# Designing a minibinder for a CBS domain surface

The surface this binder covers combines strands, neighbouring loops and one face of a helix. It belongs to a CBS domain-containing protein from Cystobacterineae.

Target sequence: MSLARFCRKTVAVIQPSQSVAEAAQALRDHHVGALVVVQEALRPVGMLTDRDIVTRVVAERKDPGALTVGEVMSPEPTTAHVDDSLDRTLFTLREQGVRRLPIVDEQGRVVGLVSLDDVLVLLSGELGQTAAAVRENQGP

Starting minibinder, 63 residues: GPRQFRIEVWPATDEDGNPVFEAAILEHNPRTGSDLLGSRHGPFTAYTREEVEAIARAEIKNL

Folding the sequences together gives this model.
């Protein structure tokens, strides 16, 4: 199974020069837990999560209006390719200790985002279909 | 409020190494400066900047 289904959703993006305060507002306004930090030609250069803001800015008593996304982000994110298998992608999420990976095309441009939550929703739907088939085909 | 879009255009190469231009549509949030990138938002490709911008503008009308 490829990651193409996760390229049909919107991805919230921000530039490294913007303030952390603007990033926090974007997270709220888009109802997302992470932003992909991009530069020219949709090239991913970082990830910034709501947890990153809590731990790196708020807990450190820093001013989010005075910090840039580039200063706080996790740089050089591990990415997934659109042709990667779901199983490989799950392994990468676990290995890197992240809940999300930007999906890139052959040119390294962001085309989507895969999250552990999205994968859990997908697997839950498959499990529900399997359970229904078992109920309808109850054996002896 | 009304949805805002911006178009980002950049030089690129096609599969055969020919120079092209690519464009993406970004749904812009003017309050935060953040953007949304969706599946119908590109990237689009054409041989000139003017052509790829026109393609992107036409697609905005469908969003």
């Amino acid at each position: 199974m490829s990651l193409a289904r996760f390229c049909r959703k919107t991805v919230a993006v921000i530039q490294p020069s913007q303030s952390v305060a603007e990033a926090a507002q974007a997270l709220r306004d888009h109802h997302v837990g992470a932003l992909v930090v991009v530069q020219e030609a949709l090239r991913p250069v970082g990830m910034l999560t709501d947890r990153d803001i809590v731990t790196r800015v708020v807990a450190e008593r820093k001013d989010p209006g005075a910090l840039t996304v580039g200063e706080v982000m996790s740089p050089e994110p591990t990415t997934a390719h659109v042709d990667d298998s779901l199983d490989r992608t799950l392994f990468t999420l676990r290995e890197q200790g992240v809940r999300r990976l930007p999906i890139v095309d052959e040119q390294g441009r962001v085309v989507g985002l895969v999250s552990l939550d999205d994968v859990l929703v997908l697997l839950s739907g498959e499990l529900g279909q399997t359970a229904a088939a078992v109920r309808e085909n109850q054996g002896p | 409020g009304p949805r805002q879009f911006r178009i980002e255009v950049w030089p690129a190469t096609d599969e055969d190494g020919n120079p092209v231009f690519e464009a993406a549509i970004l749904e812009h949030n003017p309050r935060t400066g953040s953007d949304l990138l969706g599946s119908r938002h590109g990237p689009f490709t054409a041989y000139t900047r003017e052509e790829v911008e026109a393609i992107a503008r036409a697609e905005i009308k469908n969003l």

Every structure and outcome here is computed, and none has been confirmed by experiment.

The binder's third strand pairs with a target strand, with backbone hydrogen bonds joining binder D35 to target V13 and binder L37 to target V11. The preceding binder loop lies against the target helix, and binder E22 forms a salt bridge with target R109. Each design below makes swaps in the running best, initially the starting binder, and is compared with it.

## The paired strand and its flanks

How would G33R change the binder's engagement with the target?

Prediction: It weakens engagement. Binder G33 opens the third strand, and its backbone hydrogen-bonds to target Q18. Arginine adds bulk and restricts backbone flexibility, but the variant has no reliable placement, so the contacts cannot explain the loss.

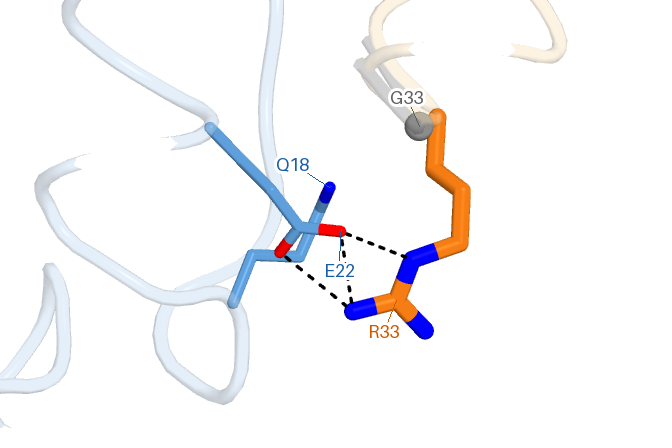
G33R near target Q18 and E22, with the old side chain gray, the new one orange and target residues blue. Only one of the repeated predictions is pictured each time, with dashes for its possible hydrogen bonds; only those that persist from model to model count as bonds in the text.

Does G33A+D35E+L36W+L37I make the binder stick better?

Prediction: No, it makes binding far worse. All four swaps fall on the third strand, where L36 rests against target A12 and H30, and L37 against target L42 and V110. Reshaping these side chains may disturb the pairing, though the model settles on no clear arrangement.

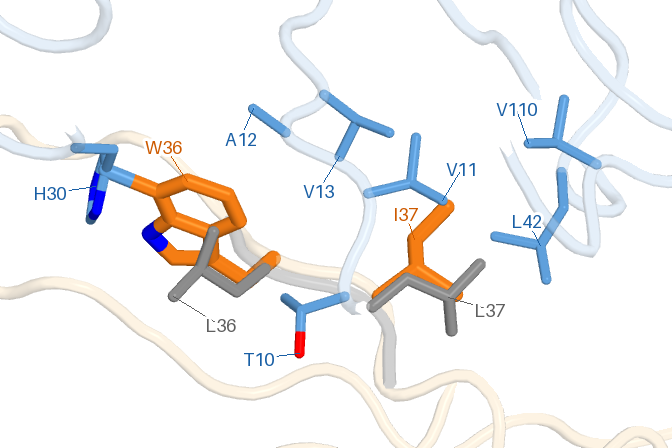
L37I and L36W beside target V11, A12, H30, L42 and V110.

Does the P43I variant hold onto the target as well as before?

Prediction: Yes, about as well. Binder P43 sits in a loop and makes no lasting contact, whereas isoleucine lies against target R109. The added contact brings no clear benefit by itself, so proline stays.

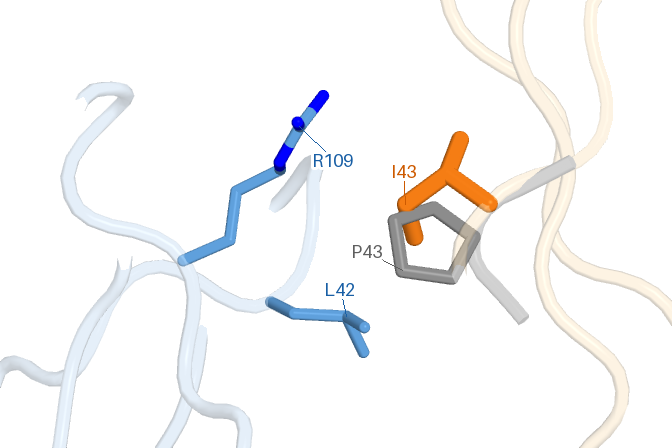
P43I near target L42 and R109.

Does R6Y+E22R+D35A+L37R sacrifice binding strength?

Prediction: Yes, a great deal of it. E22R puts a positive charge where the binder had a salt bridge with target R109, and L37R puts another at a hydrophobic contact. Either could plausibly hurt, but the bound arrangement is uncertain, and their effects cannot be separated from those of R6Y and D35A.

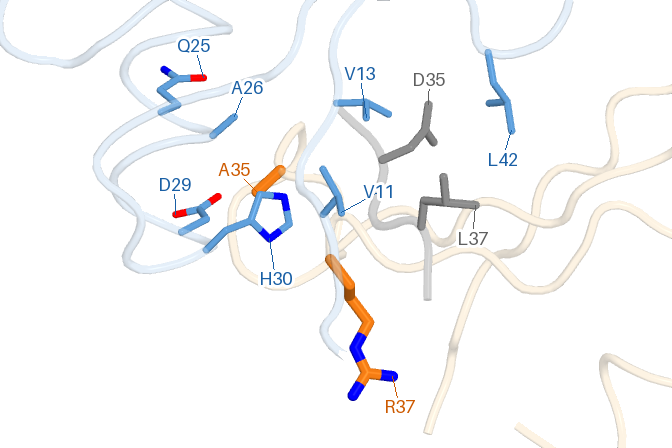
L37R and D35A laid onto the earlier design's pose, with target V11, V13, H30 and L42.

What would R6E+L26E+D35N+L37M do to engagement?

Prediction: It weakens engagement sharply. Binder R6 only grazes target Q15, and binder L26 only grazes target L42, while the other two swaps alter the paired strand. A glutamate near hydrophobic L42 may be costly, but without a dependable model of the complex that remains a guess.

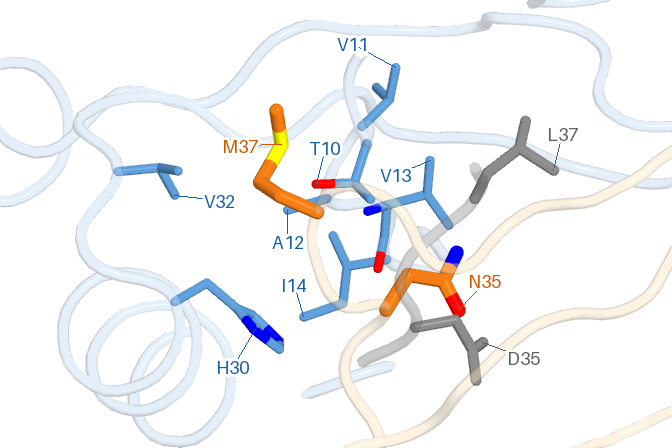
L37M and D35N superimposed on the earlier design's pose, with target V11, A12, V13 and H30.

Would W10L+D35W+L37W+S39D help the binder stick?

Prediction: No, binding becomes much worse. Binder W10, on the first strand, lies against target A41 and L42, and binder S39 brushes target C7 and R8. Shrinking W10 may cost packing, and two new tryptophans may crowd the paired strand. The variant cannot be placed well enough to check either idea.

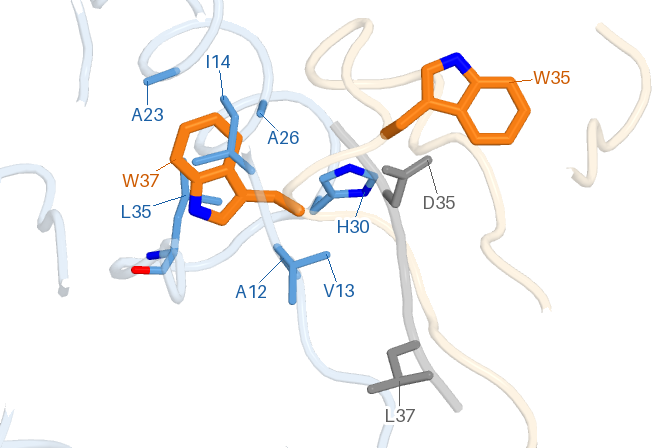
L37W and D35W laid onto the earlier design's pose, with target A12, V13, I14 and H30.

## The helix-facing loop and adjoining strand

With R31Q, does the binder hold on as well as before?

Prediction: No, it holds on less well. Binder R31 forms a salt bridge with target D29 while sitting near the like charge of target R28. Neutral glutamine gives up both attraction and repulsion. The result suggests that the attraction matters more here, although the variant's position is unresolved.

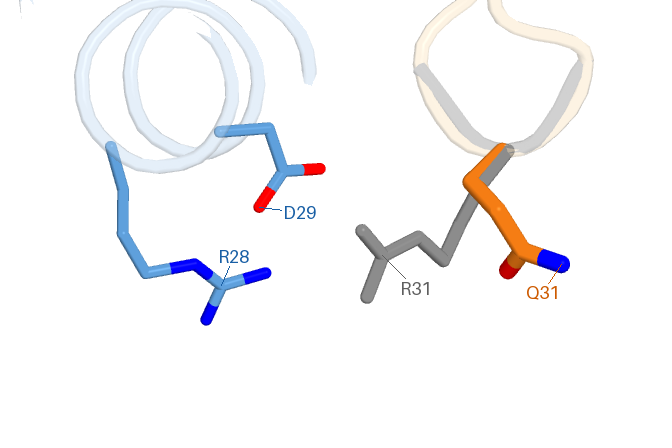
R31Q near target R28 and D29.

Does S34Y+D35Y+L36Y+G38Y cost binding strength?

Prediction: Yes, the cost is large. Binder S34 contacts target I14 and hydrogen-bonds to target H30, while binder G38 lightly touches target T10. Four aromatic rings may be more than this stretch of strand can accommodate, and no convincing complex emerges.

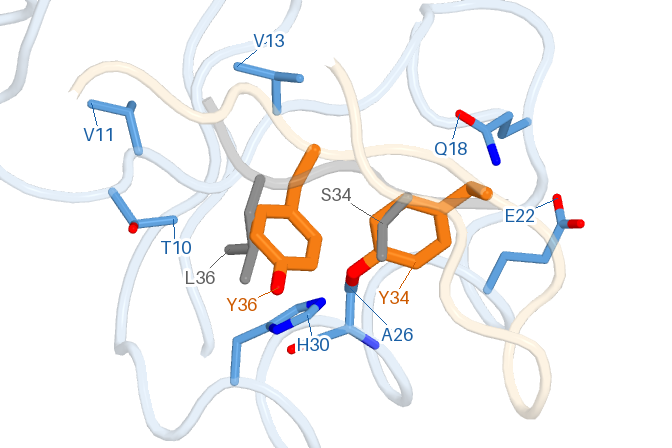
S34Y and L36Y with target T10, V13, Q18, A26 and H30.

How would T32S affect engagement?

Prediction: It leaves engagement roughly unchanged. Serine keeps the loop's backbone hydrogen bond to target Q18 and its packing against target Q25 and A26. Threonine's extra methyl group seems dispensable, but the swap is not carried forward.

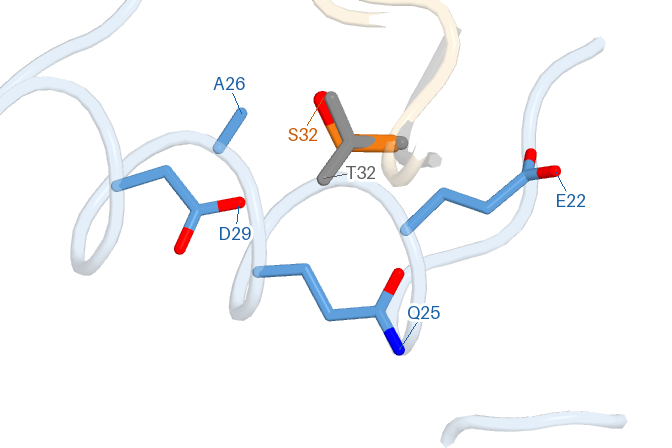
T32S beside target E22, Q25, A26 and D29.

Does R31E make the binder stick better to the target?

Prediction: No, it makes binding worse. Glutamate could attract target R28, but it would turn the salt bridge with target D29 into a repulsion. No trustworthy pose confirms this, yet the glutamine and glutamate results both suggest that the bridge helps the starting binder, which remains the running best.

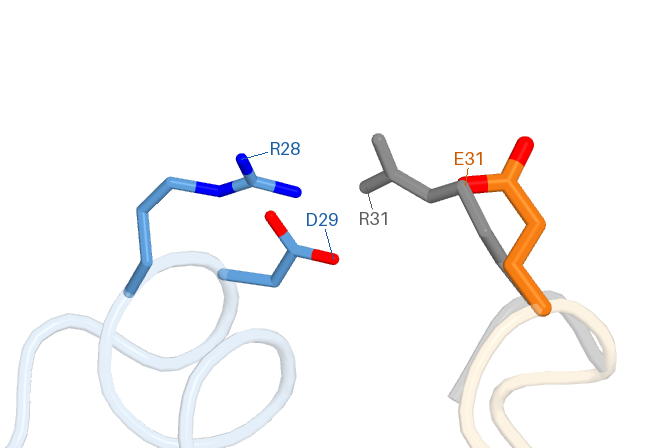
R31E near target R28 and D29.

## The two ends of the paired strand

Does the G33R+G38N+P43I+T45V variant hold on as well as the running best?

Prediction: Yes, and even better. Binder R33 keeps the backbone bond to target Q18 and adds a salt bridge with target E22 on the helix. At the strand's other end, binder N38 brushes target K9 and T10. Binder I43 rests against target R109, and V45 makes no lasting contact.

The unchanged binder S39 also gains hydrogen bonds to the backbones of target K9 and V111 and packs against V111, which appears to extend the pairing. Since G33R alone was unfavourable and P43I alone was neutral, no single swap can take the credit. All four enter the running best.

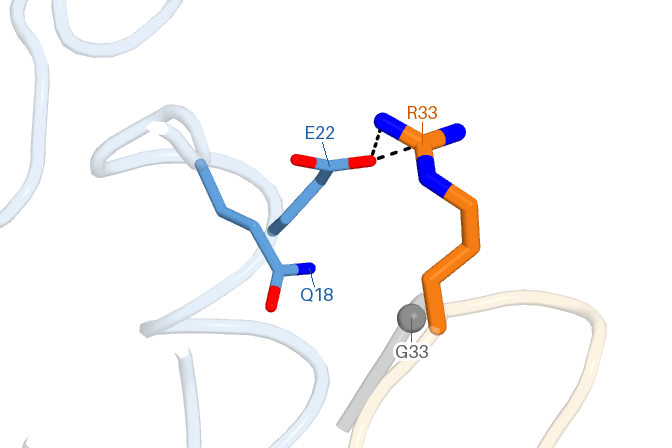
G33R with target Q18 and E22.

On this background, does T32S sacrifice binding strength?

Prediction: No, strength improves, and the swap is kept. Serine again preserves the contacts with target Q18, Q25 and A26, while binder R31 loses its salt bridge with target D29. These contacts do not explain the gain. The comparison with the earlier T32S design does show that a swap's effect can depend on the rest of the binder.

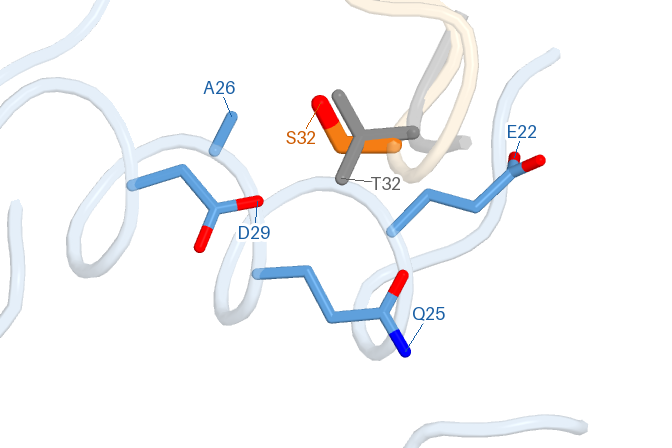
T32S next to target E22, Q25, A26 and D29.

How would S32T+R33G+N38G+I43P change engagement?

Prediction: It weakens engagement greatly. This design restores the starting sequence except for V45. The salt bridge with target E22 disappears, as do the hydrogen bonds from binder S39 to target K9 and V111. Proline still meets target R109, and binder E8 and S34 regain contacts with target A41 and I14, respectively, but these apparently do not compensate. V45 alone cannot sustain the gains, and the reversal is discarded.

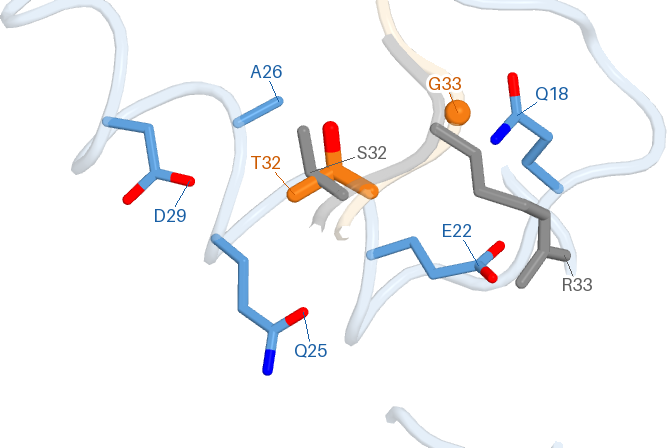
S32T and R33G with target Q18, E22, Q25, A26 and D29.

## Side chains across the strand and helix

Does S34I+L36Y+L37F+R40V give the binder a better grip?

Prediction: No, binding is far worse. Binder I34 packs against target I14, A26 and H30 but lacks serine's hydrogen bond to H30, which now bonds with binder Y36, N29 and S32. Binder F37 keeps leucine's contacts, and V40 still lies against target K9.

Elsewhere, binder W10 loses its contact with target L42, binder N29 with target D29, and binder S32 with target Q25. The larger side chains may shift the overall fit, so new contacts need not mean a better interface.

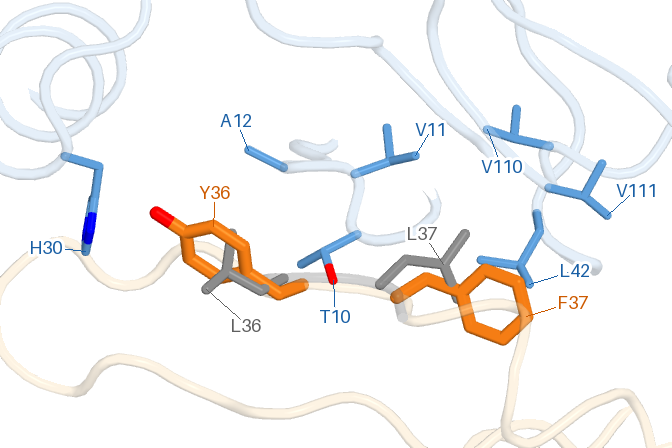
L37F and L36Y among target T10, V11, A12, H30, L42 and V110.

Does the E22Q+R31F+R33K+L36Q variant hold on as well as the running best?

Prediction: No, it holds on much less well. Binder Q22 trades the salt bridge with target R109 for a hydrogen bond, and polar Q36 loses leucine's contact with target A12. Binder F31 only skims target Q25, while K33 preserves the salt bridge with target E22. The first two changes are plausible causes, but neither is tested alone.

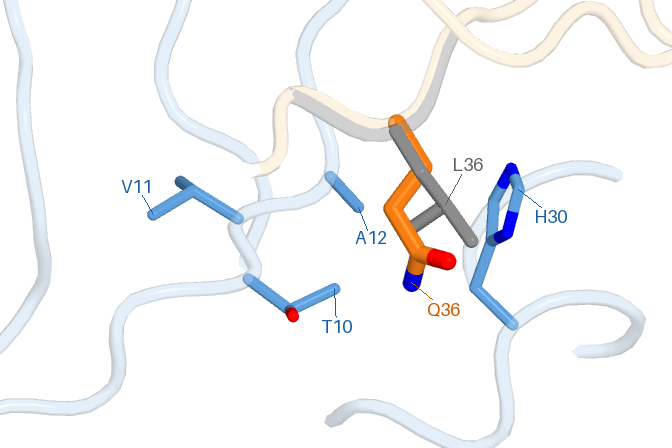
L36Q beside target T10, V11, A12 and H30.

Does T13E+N29D+R31E+L37Y give up binding strength?

Prediction: No, strength improves, and all four swaps are kept. Binder Y37 retains the backbone bond to target V11 and the contact with target L42, though not with V110. Binder E13 has no stable contact, and W10 loses touch with target L42.

Binder D29 gives up a hydrogen bond to target D29, and both it and binder E31 now place negative charge near that residue. The contacts therefore do not account for the improvement, especially as R31E alone was unfavourable in the starting binder.

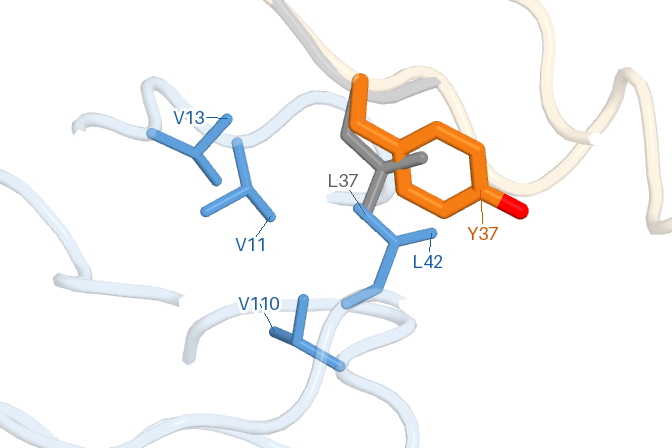
L37Y with target V11, V13, L42 and V110.

## The whole interface

The overall best design is T13E+N29D+R31E+T32S+G33R+L37Y+G38N+P43I+T45V. Its interface is modelled with confidence, and it is predicted to bind far better than the starting binder.

Final sequence: GPRQFRIEVWPAEDEDGNPVFEAAILEHDPESRSDLYNSRHGIFVAYTREEVEAIARAEIKNL

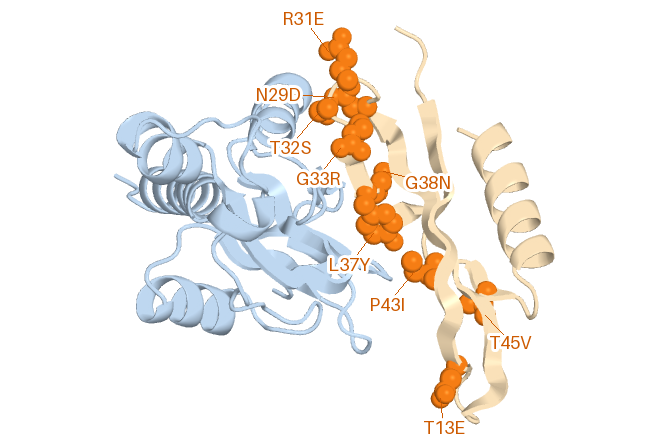
The final complex, with the target pale blue, the binder pale orange and side chains that differ from the start as orange spheres.

The predictions favor a binder whose backbone pairs with target V13, V11 and K9 through positions 35, 37 and 39. Along that stretch, the best design has a small hydrogen-bonding serine at 34 for target H30, leucine at 36 against target T10, A12 and H30, and serine at 39 reaching target V111. Position 37 accommodates leucine or tyrosine against target L42.

On the flanks, the favored combination has serine at 32 against the helix, arginine at 33 facing target E22, and both glutamate at 22 and isoleucine at 43 meeting target R109. The swaps at 32, 33 and 43 bring no predicted gain when made singly in the starting binder, and the charge tolerated at 31 also depends on context.

The predictions disfavor loading the paired strand with several bulky side chains, as well as combinations that remove the acid at binder position 22 or lose the hydrogen bonds of binder S39. These cautions come from grouped swaps, so they apply more firmly to the combinations than to any one residue.